Designing an antibody Fv against small nuclear ribonucleoprotein F

The target is eukaryotic small nuclear ribonucleoprotein F: MSFVPVNPKPFLQGLIGKPVLVRLKWGQEYKGTLQSVDSYMNLQLLNAEELVDGVKTGDLGEILIRCNNVLWVGESTV

The starting Fv, numbered sequentially along each chain, is our first reference: VH: EVQLLESGGGVVQPGGSLRLSCAASGFTFSDYDMNWVRQAPGRGLEWVSAISSNGDSTYYADSVKGRFTISRDNSKNTLYLQMNSLRAEDTAVYYCAKGLFKKGRWFIGSSFDYWGQGTLVTVSS VL: DIVMTQSPLSLPVTPGEPASISCRSSQSLLFNEDNSLLDWYLQKPGQSPQLLIYLADLRASGVPDRFSGSGSGTDFTLKISRVEAEDVGVYYCMQNLQLPRTFGQGTRLEIK

Computed backbone of the complex, before any changes:
Amino acid sequence: MSFVPVNPKPFLQGLIGKPVLVRLKWGQEYKGTLQSVDSYMNLQLLNAEELVDGVKTGDLGEILIRCNNVLWVGESTV
Amino acid sequence: EVQLLESGGGVVQPGGSLRLSCAASGFTFSDYDMNWVRQAPGRGLEWVSAISSNGDSTYYADSVKGRFTISRDNSKNTLYLQMNSLRAEDTAVYYCAKGLFKKGRWFIGSSFDYWGQGTLVTVSS
Amino acid sequence: DIVMTQSPLSLPVTPGEPASISCRSSQSLLFNEDNSLLDWYLQKPGQSPQLLIYLADLRASGVPDRFSGSGSGTDFTLKISRVEAEDVGVYYCMQNLQLPRTFGQGTRLEIK
């Protein structure tokens, strides 16, 4: 539900340990296991891969995604 | 292609009622929040109401609260607006509008990425 | 409610020339340090509105790159680098920080 912006931390904490897909404002997507979420909603992903236009473009390993860059995030089921 | 088709507009007297429908196709309707936005003749846009993807949460502008009821039937891919106790100031073209983000995601903000053609409601004595 | 104020309300433009439309909100639209929840819509004559810009500066799908948005907090600008005939219509800004969603009063862009 996103009729108003809310702090996404409770939602993201429920995803810790699960595969997630994170879309950045500029179109890149990152698929990986959500390891941690800090108090600023920075996301630590393990075994991350980068996708552009749905096509894998690289394996990045462990990455940290700054919250200011995130357009959306959800559990990856694909 | 995403399509939103409003219907149910017409001429009604003050105090009367109308029910608007918006038929959706070209996307998974049940994944998205939906909105009604209206435009009085020669005037700007006014947000009227919103409903969550599963229908459990509804929201209204103060100008319509208590008189209008938003609903959806996800099995029929249809959004509704029941308008009761209509007033002259409710005269407008009514648009249905699709929210941008998919359920099951956290999303920063919500924009209206697709709009229907609109249906005219005229409240006149 | 957040009041959205546009200027100018009427904007005659010569084809091929730039255009600039201002939008100001009565309170900050920042969600976080970098993201302002401000949309721009275009309503062409006889049509319903269409999304042009969201998050103040991101172009919606299919929107030509001659359209750009800028600004943060309370002050926002939509620019068209070279106006074309199909750009005529009424431009609205909208805040999506809180309910009720509120729109500016519109800027009518016309070819002179």

All structures and binding outcomes here are model predictions, and experiments might show otherwise.

Problem. Light Leu58, in CDR-L2, rests against target Lys25. In predicted binding, is light p.Leu58Phe an improvement or a regression over the reference?

Solution. A regression, so the reference stands. The phenylalanine still meets Lys25, and the contacts do not explain the loss. A rigid ring may fit less comfortably there than leucine.

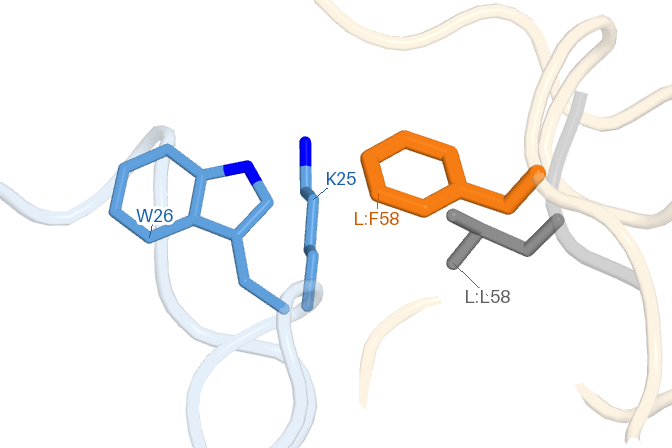
Light p.Leu58Phe is shown with the old side chain in gray, the new one in orange, and target Lys25 and Trp26 in blue. Dashes in these pictures mark polar contacts in a single prediction; the text goes by what most predictions agree on, which may be fewer bonds.

Problem. Neither heavy Asn54 in CDR-H2 nor heavy Asp113 in CDR-H3 makes lasting contact with the target. Is the binder improved by heavy p.Asn54Ser/p.Asp113Ser?

Solution. It appears so in the model, and this becomes the reference. Neither serine engages the target, so the effect may be indirect, through loop shape or the removal of a negative charge. We cannot credit either mutation alone.

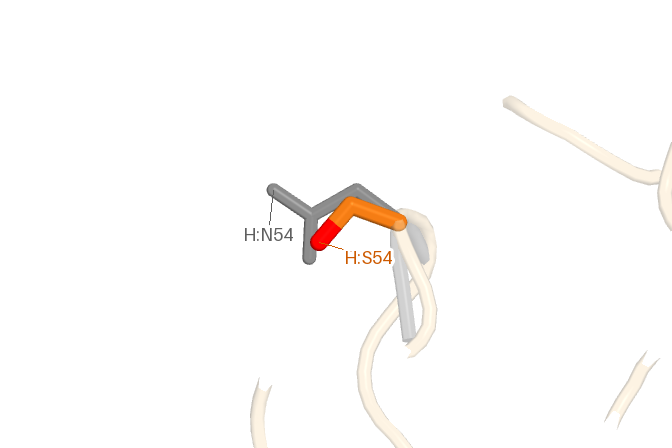
Heavy p.Asn54Ser is shown, with no target residue near enough to draw.

Problem. Light Tyr54, in the framework, grazes target Leu71, while light Leu58 lies against target Lys25. What is the expected binding outcome of light p.Tyr54Glu/p.Leu58Gln?

Solution. Probably diminished binding, and we keep neither. The glutamate has no stable partner, the glutamine only brushes target Lys25 and Trp26, and light Asn32 loses its hydrogen bond to target Asn68. This patch may need nonpolar surface more than an acid near the lysine.

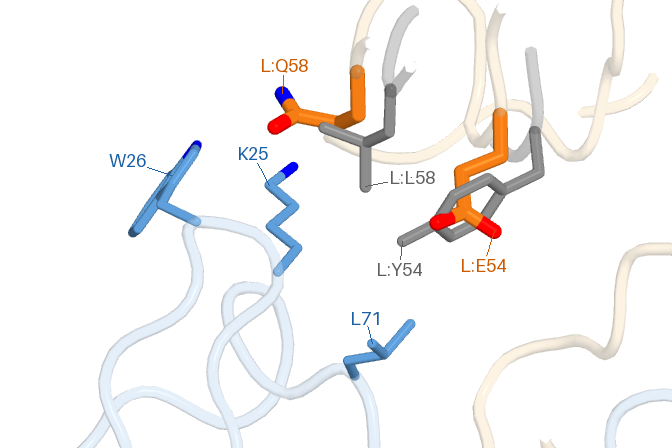
Light p.Tyr54Glu/p.Leu58Gln appears with target Lys25, Trp26 and Leu71.

Problem. Light Asn35, in CDR-L1, leans on target Lys25 and hydrogen-bonds to it and to the backbone of target Asn68. Light Asn96, in CDR-L3, just reaches target Pro5. Does light p.Asn35Asp/p.Asn96Leu affect binding?

Solution. It seems to: predicted binding weakens sharply, and the step is discarded. Asp35 forms a salt bridge with Lys25 but loses the Asn68 bond, and Leu96 grazes target Phe3. Heavy Trp106 also loses contact with target Val70, and heavy Ile108 its packing and backbone bond with target Leu71. Aspartate lacks asparagine's side-chain hydrogen-bond donor, which may matter, though either mutation could be responsible.

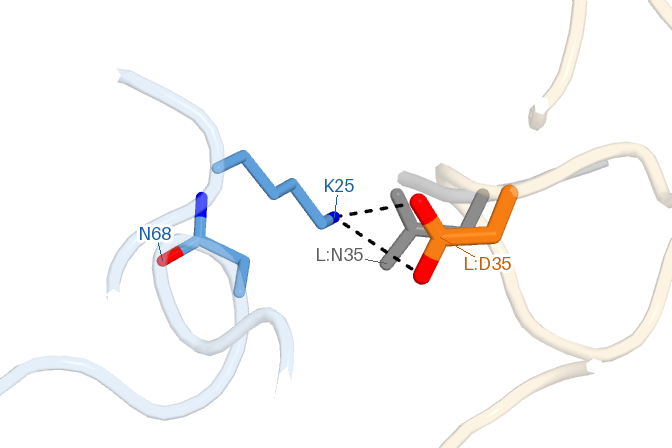
Light p.Asn35Asp appears with target Lys25 and Asn68.

Problem. Heavy Ile108, in CDR-H3, sits against target Leu71, and their backbones share a hydrogen bond. Is heavy p.Ile108Leu an improvement or a regression?

Solution. A predicted improvement, and our new reference. Leucine keeps the same contacts. Since the two residues are isomers, the gain plausibly comes from shape: moving the branch away from the backbone may ease the fit.

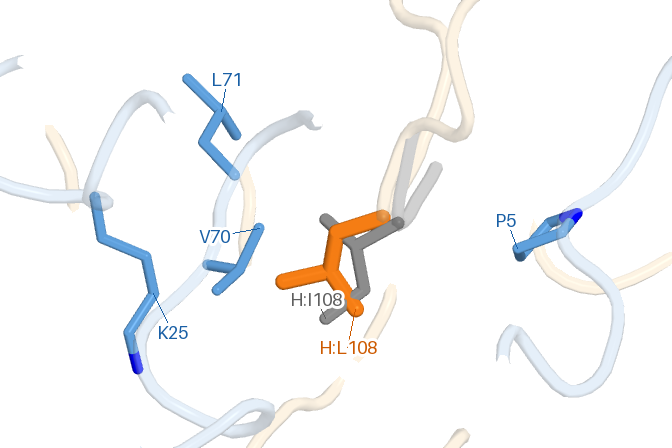
Heavy p.Ile108Leu is shown among target Pro5, Lys25, Val70 and Leu71.

Problem. Light Leu55, in CDR-L2, presses against target Lys25. Is the binder improved by light p.Leu55Gly?

Solution. It appears not; modelled binding worsens greatly, so leucine stays. Glycine loses the contact, and the bond from light Asn32 to target Asn68 goes too. Removing the side chain probably uncovers the lysine's hydrocarbon stem and may loosen the loop.

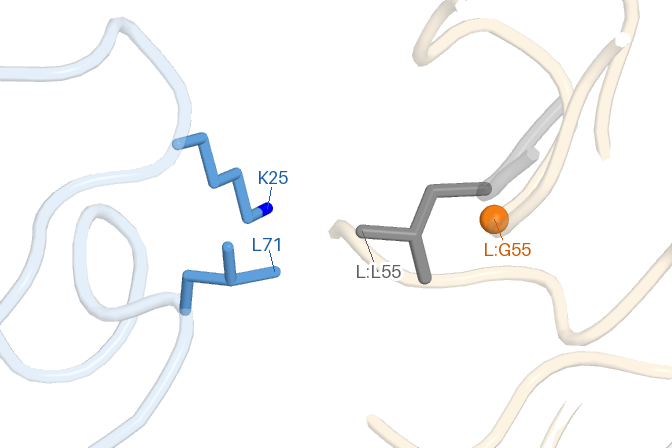
Light p.Leu55Gly appears with target Lys25 and Leu71.

Problem. Heavy Ser52, in CDR-H2, lies against target Phe3, and light Asn96 skims target Pro5. What is the expected outcome of heavy p.Ser52Leu/light p.Asn96Leu?

Solution. Probably much diminished binding, and the reference stands. Both leucines keep the old partners, so the contacts offer no explanation. Leu52 may crowd Phe3, but light p.Asn96Leu now features in two large losses and is equally suspect.

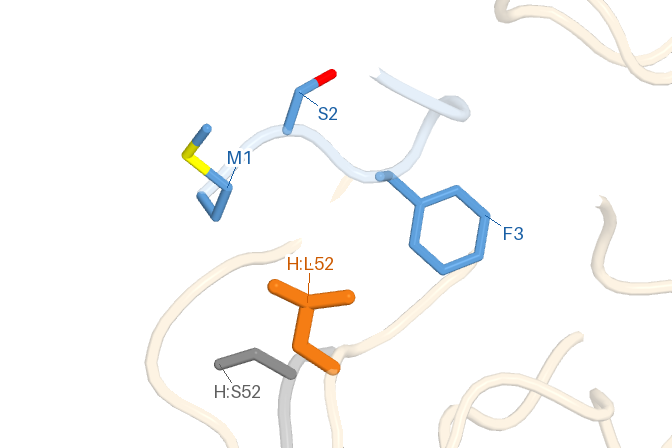
Heavy p.Ser52Leu appears with target Met1, Ser2 and Phe3.

Problem. Heavy Phe107, in CDR-H3, rests on target Trp72. Tell me whether heavy p.Phe107Trp affects binding.

Solution. It seems to: computed binding weakens, and we retain phenylalanine. The tryptophan settles against target Phe3, Val4 and Pro5 instead of Trp72. Its larger ring may not fit the original spot, and the new neighbors apparently do not compensate.

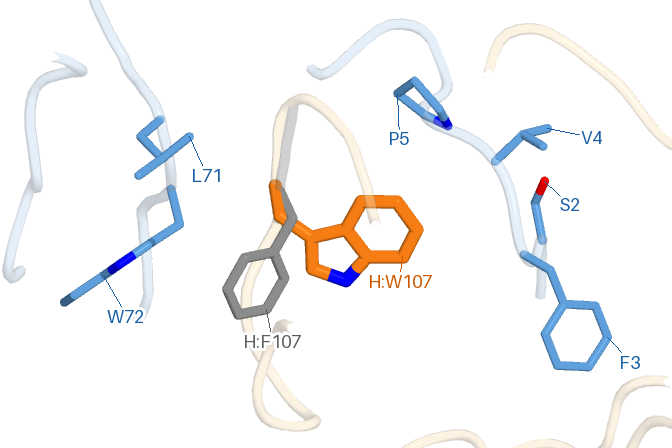
Heavy p.Phe107Trp is shown among target Phe3, Val4, Pro5 and Trp72.

Problem. Heavy Ser52 contacts target Phe3, while light Asn35 hydrogen-bonds to target Lys25 and the Asn68 backbone. Is heavy p.Ser52Ile/light p.Asn35Pro an improvement or a regression?

Solution. A large predicted regression, which we discard. The model cannot place this binder reliably, so new contacts are unknown. Proline lacks the asparagine's hydrogen-bond donors and isoleucine adds bulk beside Phe3; either could hurt.

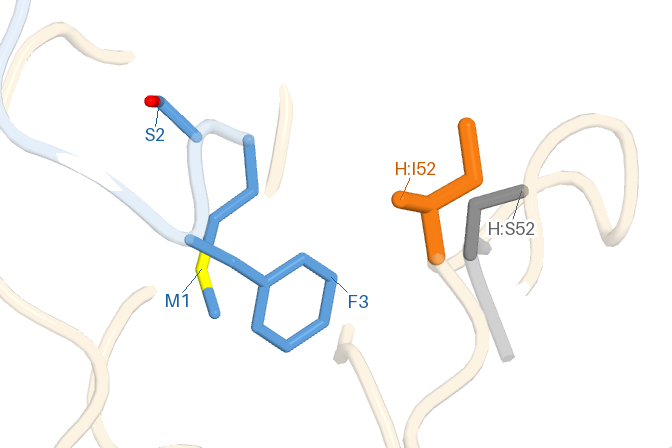
Heavy p.Ser52Ile appears with target Met1, Ser2 and Phe3.

Problem. Heavy Ile51, in CDR-H2, makes only glancing contact with target Phe3. Is the binder improved by heavy p.Ile51Phe?

Solution. It appears not; predicted binding worsens, and isoleucine stays. The new ring finds no lasting target contact. This position may mainly support its own loop, where a rigid aromatic could be awkward.

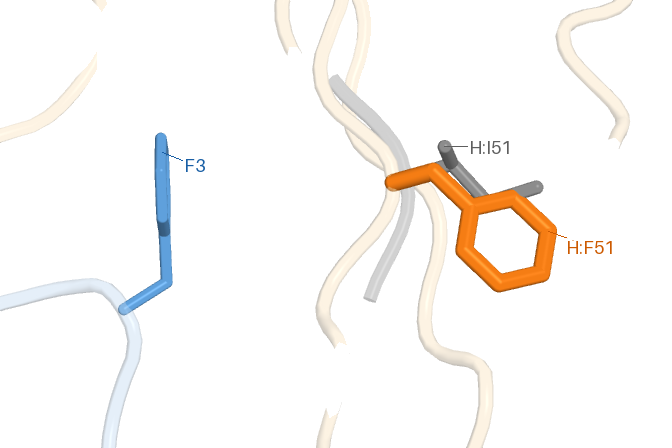
Heavy p.Ile51Phe is shown with target Phe3.

Problem. Heavy Ala50, also in CDR-H2, sits directly against target Phe3. What is the expected outcome of heavy p.Ala50Pro?

Solution. Probably improved binding, and this step gives a new reference. Proline keeps the Phe3 contact. Its compact ring may offer the phenylalanine more nonpolar surface, or hold the binder's backbone in a suitable shape.

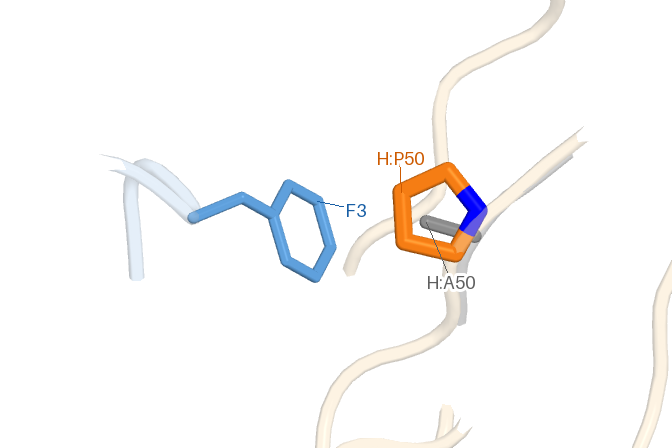
Heavy p.Ala50Pro is shown with target Phe3.

Problem. In CDR-H3, heavy Gly104 lightly touches target Phe11, Val73, Gly74 and Glu75, and heavy Arg105 lies along target Trp72 and Val73. Does heavy p.Gly104Ile/p.Arg105Val affect binding?

Solution. It seems to: modelled binding weakens severely, and we keep neither. No dependable arrangement of the complex emerges. Adjacent residues branched at the beta carbon restrict the backbone, perhaps preventing a turn that glycine allows, but their effects are not separated here.

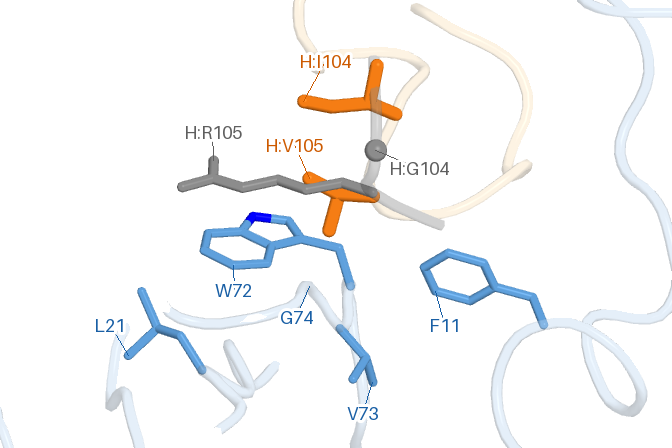
Heavy p.Gly104Ile/p.Arg105Val appears with target Phe11, Leu21, Trp72, Val73 and Gly74.

Problem. Heavy Leu108 holds target Leu71 through packing and a backbone hydrogen bond. Is heavy p.Leu108Val an improvement or a regression?

Solution. A large predicted regression, so leucine remains. Valine loses the bond and only brushes target Pro5 and Leu71, while light Tyr54 also loses its packing against Leu71. Valine branches like isoleucine but is shorter, so both reach and branching may explain why leucine does best of the three.

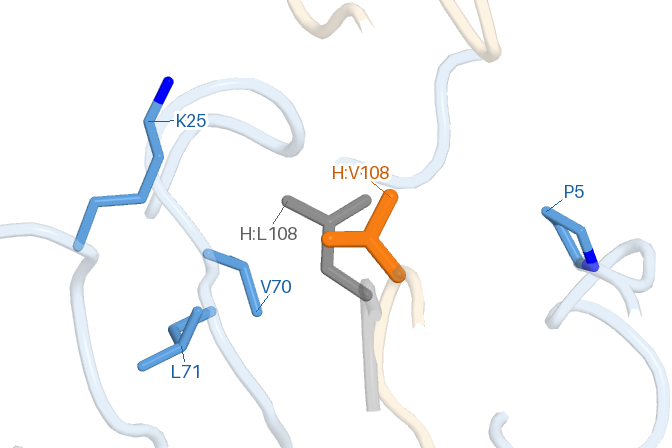
Heavy p.Leu108Val is shown among target Pro5, Lys25, Val70 and Leu71.

Problem. Heavy Arg105 rests on target Trp72 and Val73, and heavy Gly109, further along CDR-H3, grazes target Pro5. Is the binder improved by heavy p.Arg105His/p.Gly109Ser?

Solution. It appears not; predicted binding hardly changes, and the reference stands. Histidine keeps arginine's partners and adds target Gly74, while serine skims target Leu71. Position 105 may depend more on packing than on charge, unless the mutations offset each other.

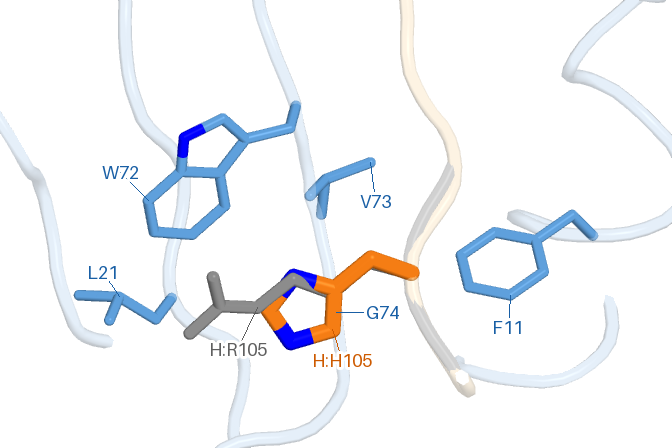
Heavy p.Arg105His appears with target Phe11, Leu21, Trp72, Val73 and Gly74.

Problem. Light Phe31, in CDR-L1, covers target Pro5 and Val6. What is the expected outcome of light p.Phe31Ala?

Solution. Probably diminished binding, so phenylalanine stays. Alanine makes no sustained contact, and light Tyr54 loses its packing against target Leu71. A methyl group is likely too small to cover this nonpolar stretch.

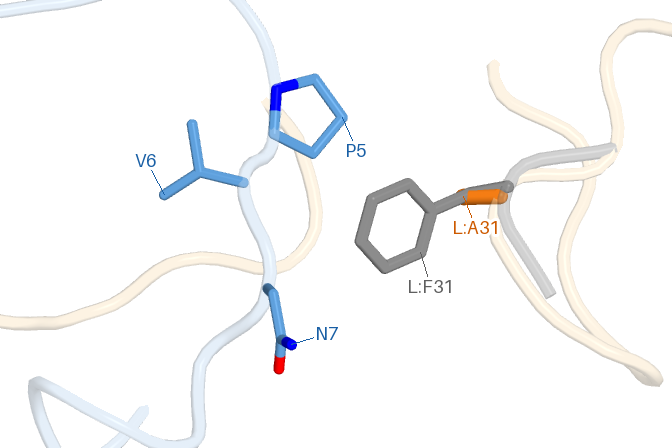
Light p.Phe31Ala appears with target Pro5, Val6 and Asn7.

Problem. Heavy Ile51 still sits at the edge of target Phe3. Tell me whether heavy p.Ile51Arg affects binding.

Solution. It doesn't appear to in the model, and the reference is unchanged. Arginine makes the same faint contact. Size alone therefore seems not to explain the loss with phenylalanine here; a flexible chain may adapt where a ring cannot.

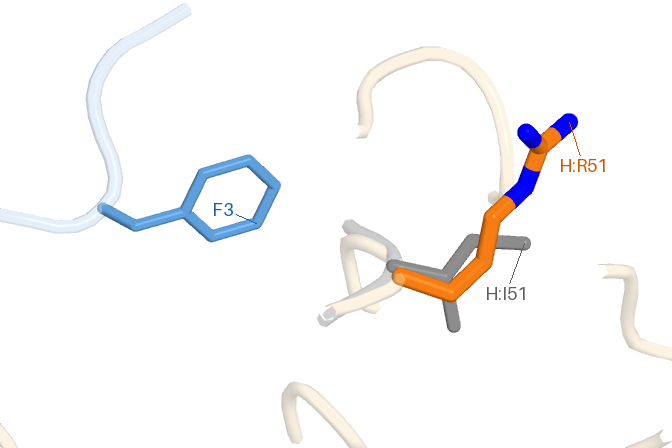
Heavy p.Ile51Arg is shown with target Phe3.

The best design overall carries heavy p.Ala50Pro/p.Asn54Ser/p.Ile108Leu/p.Asp113Ser. Its interface is confidently modelled, and it is predicted to bind far better than the start.

Its sequence is: VH: EVQLLESGGGVVQPGGSLRLSCAASGFTFSDYDMNWVRQAPGRGLEWVSPISSSGDSTYYADSVKGRFTISRDNSKNTLYLQMNSLRAEDTAVYYCAKGLFKKGRWFLGSSFSYWGQGTLVTVSS VL: DIVMTQSPLSLPVTPGEPASISCRSSQSLLFNEDNSLLDWYLQKPGQSPQLLIYLADLRASGVPDRFSGSGSGTDFTLKISRVEAEDVGVYYCMQNLQLPRTFGQGTRLEIK

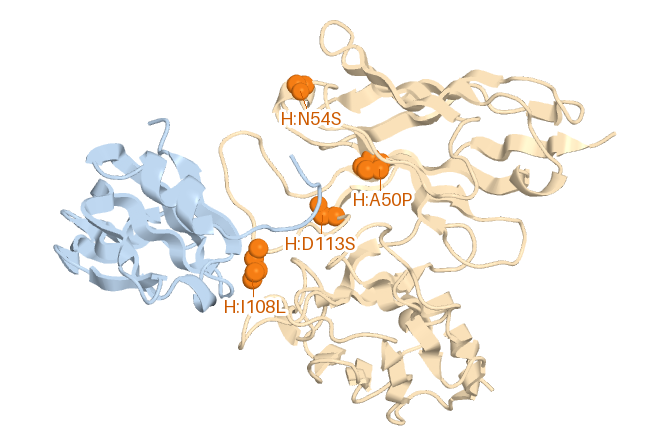
The final complex shows the target in pale blue and the binder in pale orange, with side chains that differ from the start as orange spheres.

What, then, does this target want? The predictions favor a CDR-H3 that pairs backbone to backbone with the target's strand, heavy Trp106 with Val73 and heavy Leu108 with Leu71. They prefer leucine to isoleucine or valine at heavy 108, and phenylalanine to tryptophan at heavy 107, against target Trp72. Around target Phe3 they favor proline at heavy 50, alongside heavy Asp33, Ser52, Ser57 and Tyr59. Serines at heavy 54 and 113 are favored as a pair, without steady target contact.

On the light chain, the predictions favor a large nonpolar residue at 31 over target Pro5 and Val6, and leucines at 55 and 58 against target Lys25. Light Asn32, Asp34 and Asn35 supply the hydrogen bonds to target Asn68. The predictions discourage stripping the side chains at light 31 or 55, and placing phenylalanine at light 58 or heavy 51. Less certainly, because these mutations come only in pairs, they discourage bulk at heavy 52, beta-branched residues at heavy 104 and 105, glutamate at light 54, leucine at light 96, and replacing light Asn35.